The binder in this study, a nanobody, covered a surface made of a helical patch, a stretch of β-sheet and the neighbouring loops. That surface belongs to a YbjN domain-containing protein from Chloroflexota and combines aromatic side chains with polar and charged ones. Everything said here about structure and binding came from computational prediction, not from measurement.

Target sequence: MSELFDTLKSFFFNDEWFYIEVDDRPLLRLNHWGENGRFSCQAEINENQKIFYFYSYFPVNVPPEKRSQIAELITRINYGMRVGNFELDYEDGEVRFKTSIDVENVDLSQALVSNHVYANVWTMDRYLSALFAVIYGNISPQEAADQIEE

Starting nanobody sequence: QVQLQESGGGLVQAGGSLRLSCAASEHISDVILEGWFRQAPGKEREFVAAILGTNDITYYADSVKGRFTISRDNAKRTQYLQMSSLKPEDTAVYYCAALALLDSIDEPGGPDYWGQGTQVTVSS

Modelled complex:
Amino acid sequence: MSELFDTLKSFFFNDEWFYIEVDDRPLLRLNHWGENGRFSCQAEINENQKIFYFYSYFPVNVPPEKRSQIAELITRINYGMRVGNFELDYEDGEVRFKTSIDVENVDLSQALVSNHVYANVWTMDRYLSALFAVIYGNISPQEAADQIEE
Amino acid sequence: QVQLQESGGGLVQAGGSLRLSCAASEHISDVILEGWFRQAPGKEREFVAAILGTNDITYYADSVKGRFTISRDNAKRTQYLQMSSLKPEDTAVYYCAALALLDSIDEPGGPDYWGQGTQVTVSS
Repeated sequence: MSELFDTLKSFFFNDEWFYIEVDDRPLLRLNHWGENGRFSCQAEINENQKIFYFYSYFPVNVPPEKRSQIAELITRINYGMRVGNFELDYEDGEVRFKTSIDVENVDLSQALVSNHVYANVWTMDRYLSALFAVIYGNISPQEAADQIEE
Repeated sequence: QVQLQESGGGLVQAGGSLRLSCAASEHISDVILEGWFRQAPGKEREFVAAILGTNDITYYADSVKGRFTISRDNAKRTQYLQMSSLKPEDTAVYYCAALALLDSIDEPGGPDYWGQGTQVTVSS
């Protein structure tokens, strides 16, 4: 694995995250315990393009009948995002928050990793309640988005 | 391996009440969500109620709001669904479920643990 991947592992070890390496891939699986909920994460290096990706996964797949409403919700909240975006897989209802950074010809510092990781997990944690409210609470996407902006 | 077991189902007249219980065979760490789903014959399984593991916020399907209450007793490793003002449309097999945070990245698919189901039949 590359120096980029070693830097990633060093950050999570030093920051006291429990992680599991995925065999023969520059990919870590992690968990995050936020104030509003708990969810799984992935940290990955694309070695060819020199890109660091971090993903937080919403813990429940969106049922088919709610996917258009979740698509509207994430469209509304993504518009104002400064770093990262929510993504919905229409095929299986998976929702994730993605942050990425191109580090070609740039050092991937511990601070850059920290900033990306925590911006990601804090955003997923912040919006967990809005996602649950639309899926289970029958709250409109607009109402759910408005409640978080307070 | 954790197993969930429902109890408390049965036959009840419309307007009546039942309390369903869901007992876990052992403690479930890092619970994200616990809940109830139901499936009537010839229909798809539908969401009924959920309670979040972190902050006890509850959610209910519109069809059961005001009539059903989900709760949890962590000391007994049991969650409950109190059903009142039951209607024939509530007739279904009721499944309890739990979603827990795991150390591996498993395929998405909903709750990690499911009970075997308990029949609730509401007669008119």

Residues are numbered sequentially along each chain, not by an antibody scheme. In the starting model, the nanobody's CDR1 lay against target W33, R38 and P59, while CDR3 reached across the sheet. CDR2 and nearby framework residues covered the helix bearing target F132 and Y136. Each variant carried two substitutions and was compared with the parent sequence, meaning the best design up to that point.

## L52W and Y59W

Binding after L52W and Y59W was predicted to be far weaker. In the parent sequence, these CDR2 residues shared the target helix: L52 touched F132, and Y59 lay across F132, A133, Y136 and G137. The variant gave no reliable pose. Two bulky indole rings may have been more than this patch could accommodate.

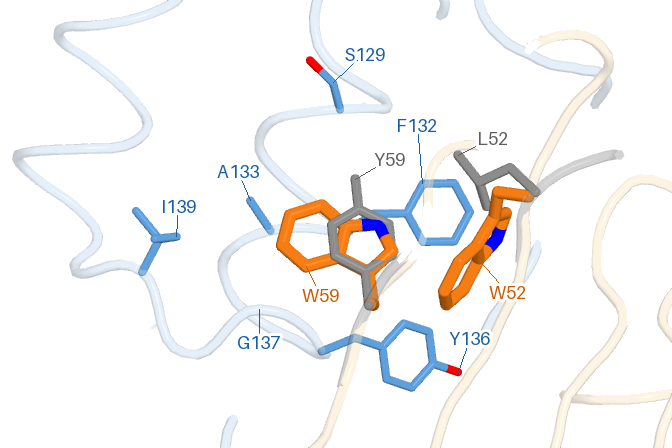
Binder L52W and Y59W, laid onto the earlier pose near target F132, A133 and Y136, with old side chains gray, new ones orange and target residues blue. In every panel, a dashed line is a polar contact in that particular model; the discussion ignores those that don't recur across predictions.

## Y59I and D103F

With Y59I and D103F, the predicted affinity fell sharply, and the model could not place the binder with confidence. Binder D103, in CDR3, had only grazed target I20, whereas Y59 had covered much of the helical patch. A short, branched isoleucine probably could not replace that flat ring, although exchanging the aspartate for a large hydrophobic group may also have hurt.

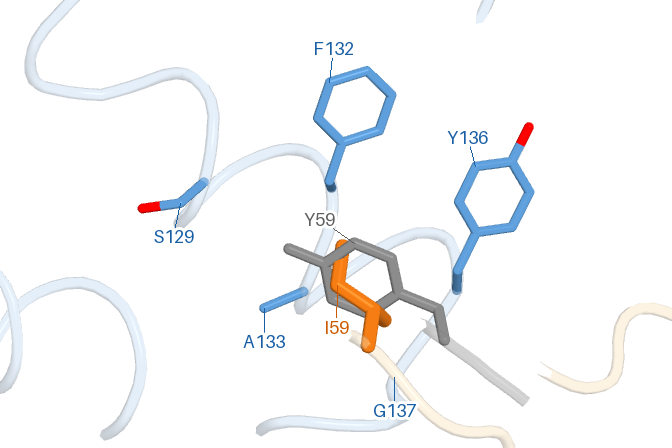
Binder Y59I beside target F132, A133, Y136 and G137.

## V31L and G53Y

V31L and G53Y together enhanced predicted binding. In CDR1, L31 kept the backbone hydrogen bond that valine had made to target R38, a bond that needs no particular side chain. In CDR2, glycine had scarcely reached R38, but Y53 packed against it. Aromatic rings pair well with arginine's flat, charged end, so this plausibly helped, though neither substitution was tested alone. Binder L33 lost target Y136, and binder L101 lost target W33. The variant became the parent sequence.

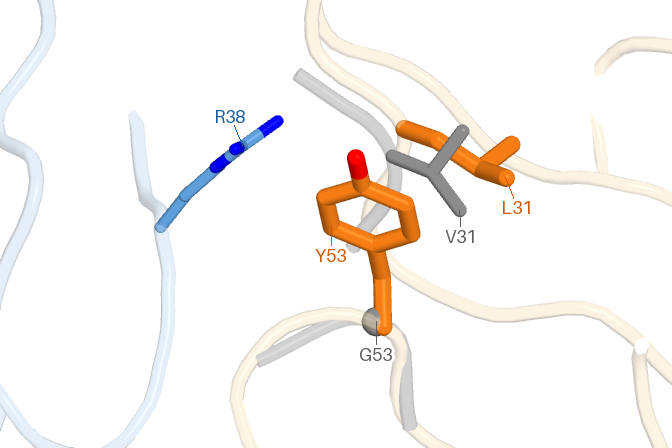
Binder V31L and G53Y around target R38.

## Y59F and L102H

For Y59F with L102H, the computed verdict was neutral. Binder F59 covered target F132, A133 and Y136 just as tyrosine had, suggesting that the ring mattered more than its hydroxyl. Position 102 in CDR3 stayed peripheral, trading a faint contact with target N31 for one with S40, while binder L101 regained target W33. The parent sequence was kept.

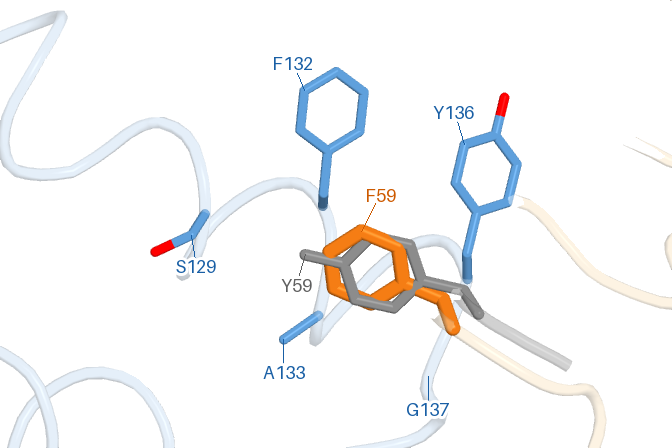
Binder Y59F beside target F132, A133 and Y136.

## Y59I and P108Y

The variant with Y59I and P108Y behaved as a compromised binder in the prediction. Binder I59 still touched target F132 and Y136 but no longer reached A133, and binder T54 lost target G37.

In CDR3, P108 had hardly met the target, whereas Y108 formed a hydrogen bond to its S40 and packed against its P59. Binder D30 also gained a salt bridge to target R38, and binder N55 a hydrogen bond to target N36. These additions did not yield a better design, perhaps because the helix was less well covered.

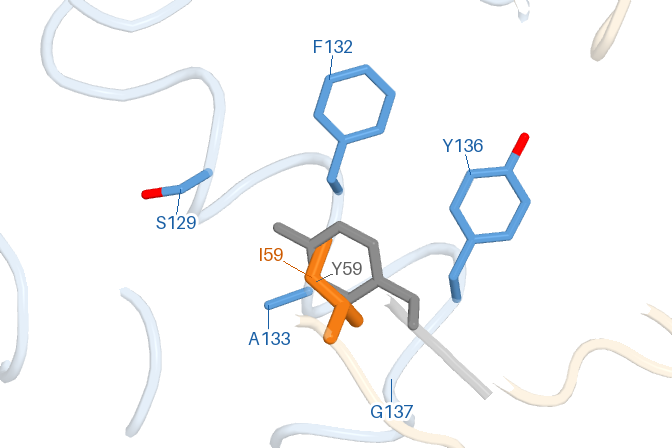
Binder Y59I near target F132, A133 and Y136.

## T54G and Y59Q

The predicted effect of T54G and Y59Q was strongly negative, and no dependable pose emerged. Binder T54, in CDR2, had rested on target loop residues N36 and G37, and glycine left no side chain to do so. Glutamine replaced the ring at position 59 with a flexible polar group, probably a poor match for the largely nonpolar helical patch.

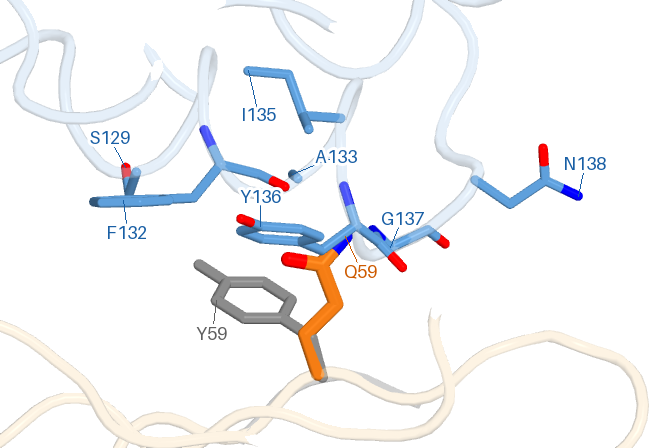
Binder Y59Q, laid onto the earlier pose near target F132, A133 and Y136.

## L99K and D112S

Binding after L99K and D112S, both in CDR3, was modelled as stronger. The direct contacts did not explain this: K99 only brushed target P59, on which leucine had packed, and position 112 had no lasting contact before or after. Elsewhere, binder I32, A50 and L101 gained contacts with target R38, Y136 and W33, respectively, while binder I105 lost target R29. The loop may have settled differently, or the added positive charge may have suited this acidic target. Both substitutions were carried forward.

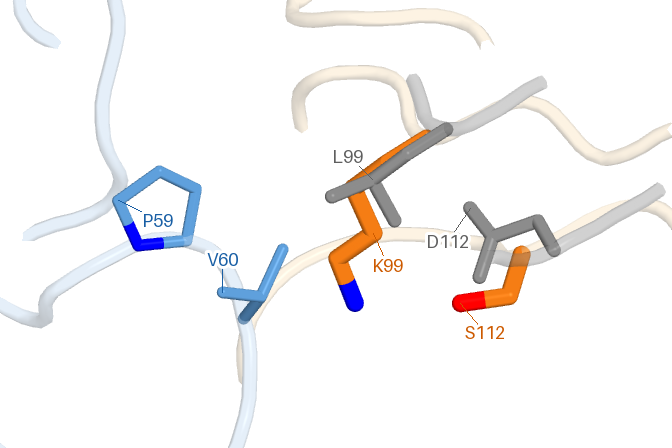
Binder L99K and D112S, with target P59 and V60.

## N55L and P108E

With N55L and P108E, the computed affinity fell. In CDR2, L55 packed against target N36, which asparagine had barely reached. However, binder P108 had been resting on target R29, and glutamate made no stable contact despite its complementary charge. Binder L101 gained target S40 and binder I105 regained R29, but the contacts from binder A50, T54 and L101 to target Y136, G37 and W33, respectively, disappeared. The cost may have come from this wider rearrangement.

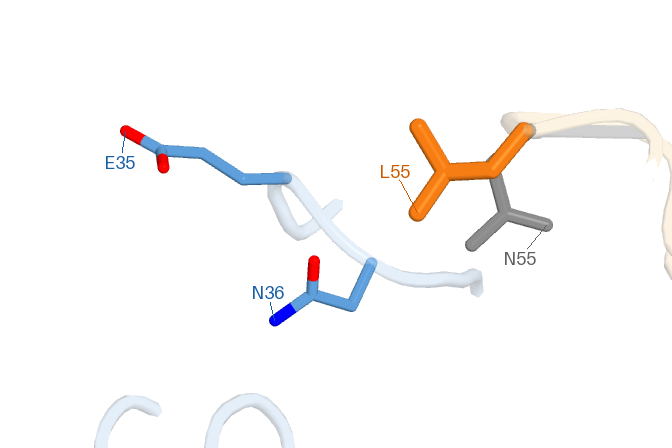
Binder N55L beside target E35 and N36.

## D30T and L52S

D30T and L52S greatly diminished predicted binding, leaving the binder without a convincing pose. Binder D30, in CDR1, had both touched and hydrogen-bonded to target W33, and threonine may have presented its oxygen in the wrong place. Serine at position 52 removed the hydrocarbon surface that had met target F132. Either change could have been responsible.

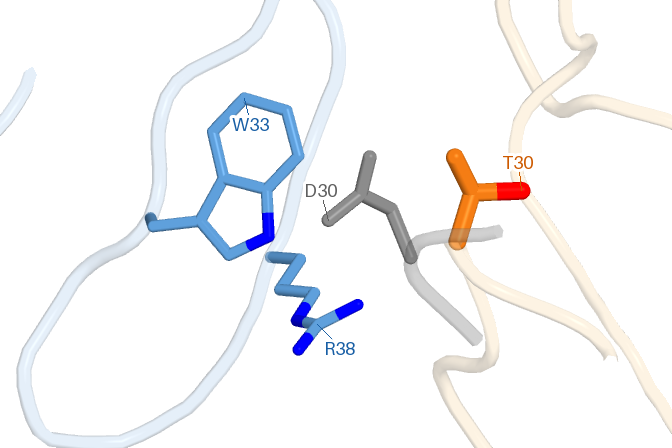
Binder D30T near target W33 and R38.

## D30N and I32V

For D30N and I32V, both in CDR1, the computed verdict was a gain. N30 kept the hydrogen bond to target W33, though not the packing, and the smaller V32 stayed on target P59 while releasing R38. Binder A50, L101 and L102 lost contacts with target Y136, W33 and R29, respectively, so the contacts offered no clear explanation. Asparagine preserves aspartate's shape without its charge, and a neutral group may be easier to bury here. This variant became the parent sequence.

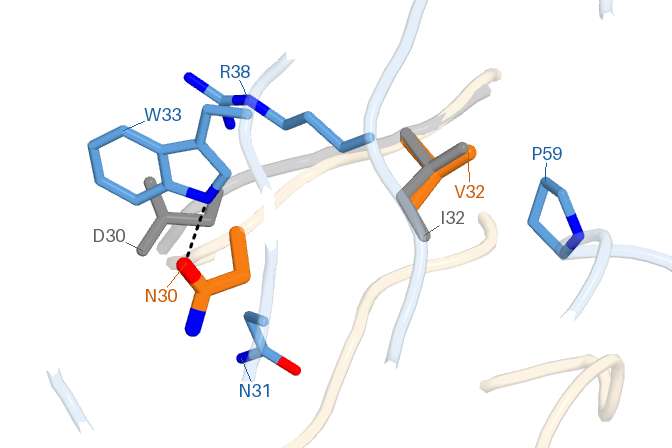
Binder D30N and I32V among target N31, W33, R38 and P59.

## T54G and I105E

The variant with T54G and I105E was predicted to be a poorer binder. G54 gave up threonine's contacts with target N36 and G37, although binder N55 gained a hydrogen bond to the N36 backbone. In CDR3, E105 only skimmed target I20 and R29, as isoleucine had. Losing the threonine seemed the likelier cause, since it removed packing and probably loosened CDR2.

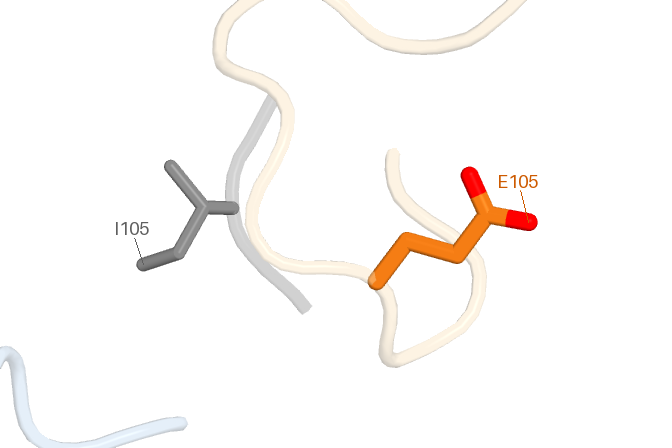
Binder I105E, with the old binder laid onto the new pose and no target residue close enough to draw.

## N30W and V32W

The effect of N30W and V32W on modelled binding was strongly negative, and no trustworthy pose was found. Binder N30 had hydrogen-bonded to target W33, and V32 had fitted against target P59. Two tryptophans probably crowded CDR1 and disrupted these close contacts.

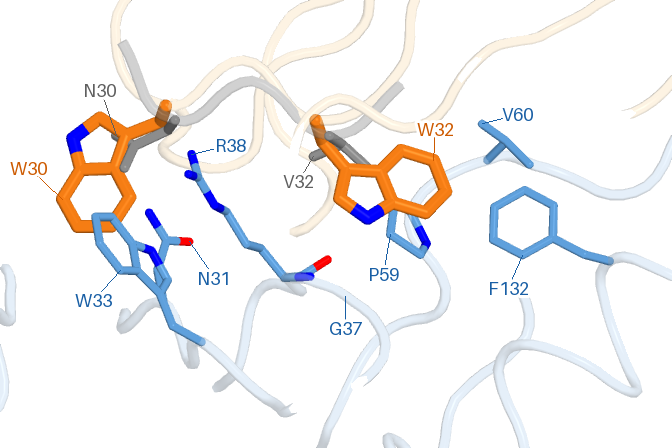
Binder N30W and V32W near target W33, R38 and P59.

## L52F and P108V

Binding after L52F and P108V was predicted to be much weaker. Yet binder F52 retained target F132 and added Y136, while V108 kept proline's contact with target Y57 and added Q42. The contacts alone did not account for the loss. The larger ring may have strained the fit, or CDR3 may have missed proline's rigidity.

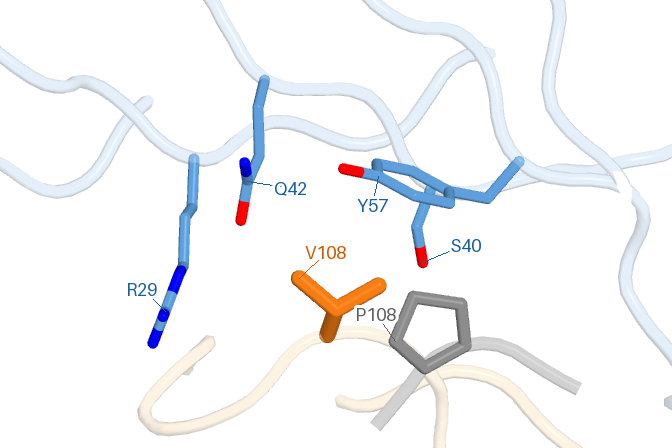
Binder P108V near target Q42 and Y57, with the old binder laid onto the new pose.

## L52D and L102K

With L52D and L102K, the predicted affinity dropped steeply. Binder D52 left target F132 and only grazed N36, consistent with a carboxylate being ill suited to an aromatic face. Binder K102, at a previously marginal position, gained a backbone hydrogen bond to target N31, and binder L33 and I105 picked up target Y136 and L30, respectively. These gains apparently could not compensate.

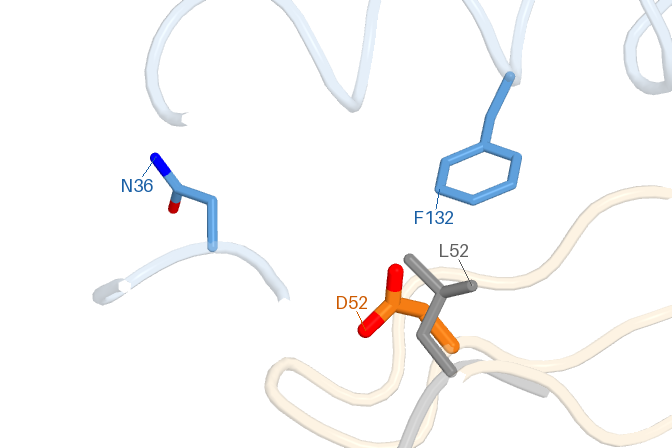
Binder L52D near target N36 and F132.

## I105S and P108E

I105S and P108E left predicted binding essentially unaffected. Binder S105 lost isoleucine's faint contacts with target I20 and R29, while E108 gave up proline's packing on target Y57 and only brushed R29 and Q42. This part of CDR3 therefore seemed fairly tolerant, and P108E was not costly in every setting. The parent sequence was kept.

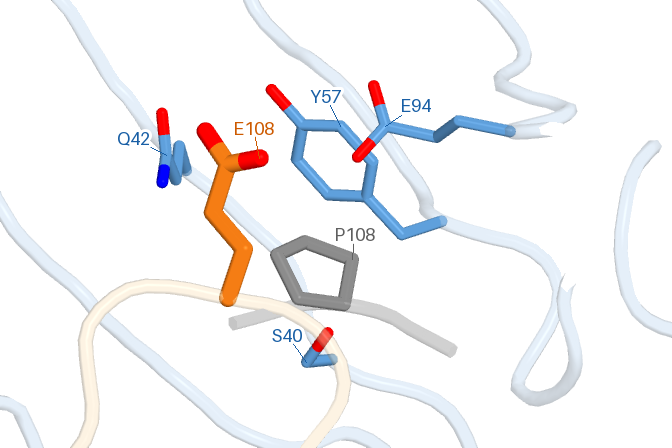
Binder P108E near target S40, Q42, Y57 and E94.

## What the target wants from a binder

The best design carried D30N, V31L, I32V, G53Y, L99K and D112S. It was predicted to bind far better than the starting nanobody, with moderate confidence in the modelled interface.

Final nanobody sequence: QVQLQESGGGLVQAGGSLRLSCAASEHISNLVLEGWFRQAPGKEREFVAAILYTNDITYYADSVKGRFTISRDNAKRTQYLQMSSLKPEDTAVYYCAAKALLDSIDEPGGPSYWGQGTQVTVSS

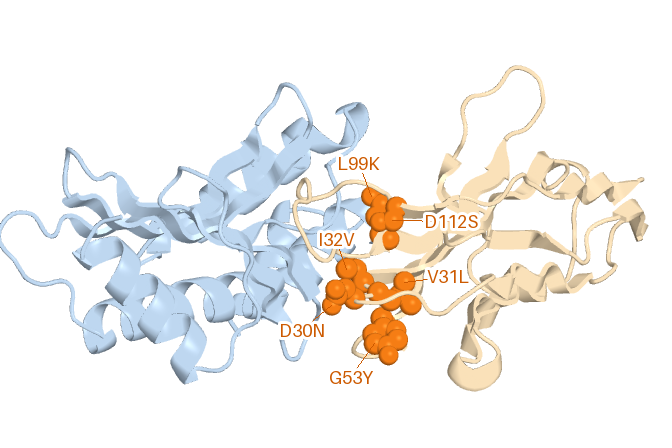
The whole final complex, with the target pale blue, the binder pale orange and the side chains that differ from the start as orange spheres.

Because substitutions came in pairs, the preferences of single positions remain inferences. On the target helix around F132 and Y136, the predictions favored leucine at binder position 52 and tyrosine or phenylalanine at 59. Binder L33 and F47 completed that cover, and binder D62 hydrogen-bonded to target N138.

Around target W33, R38 and P59, they favored a compact hydrogen-bonding residue at binder position 30, a backbone hydrogen bond from 31, a small hydrophobic side chain at 32 and an aromatic ring at 53. Binder T54 covered target N36 and G37, and binder L101 spanned target N31, R38, F39 and S40. Binder positions 102, 105 and 108 allowed some variation, and the pairing of K99 with S112 was favored despite little direct contact.

The predictions argued against crowding CDR1 or CDR2 with tryptophans, replacing L52 with larger or polar residues, removing the ring at 59, and reducing T54 to glycine.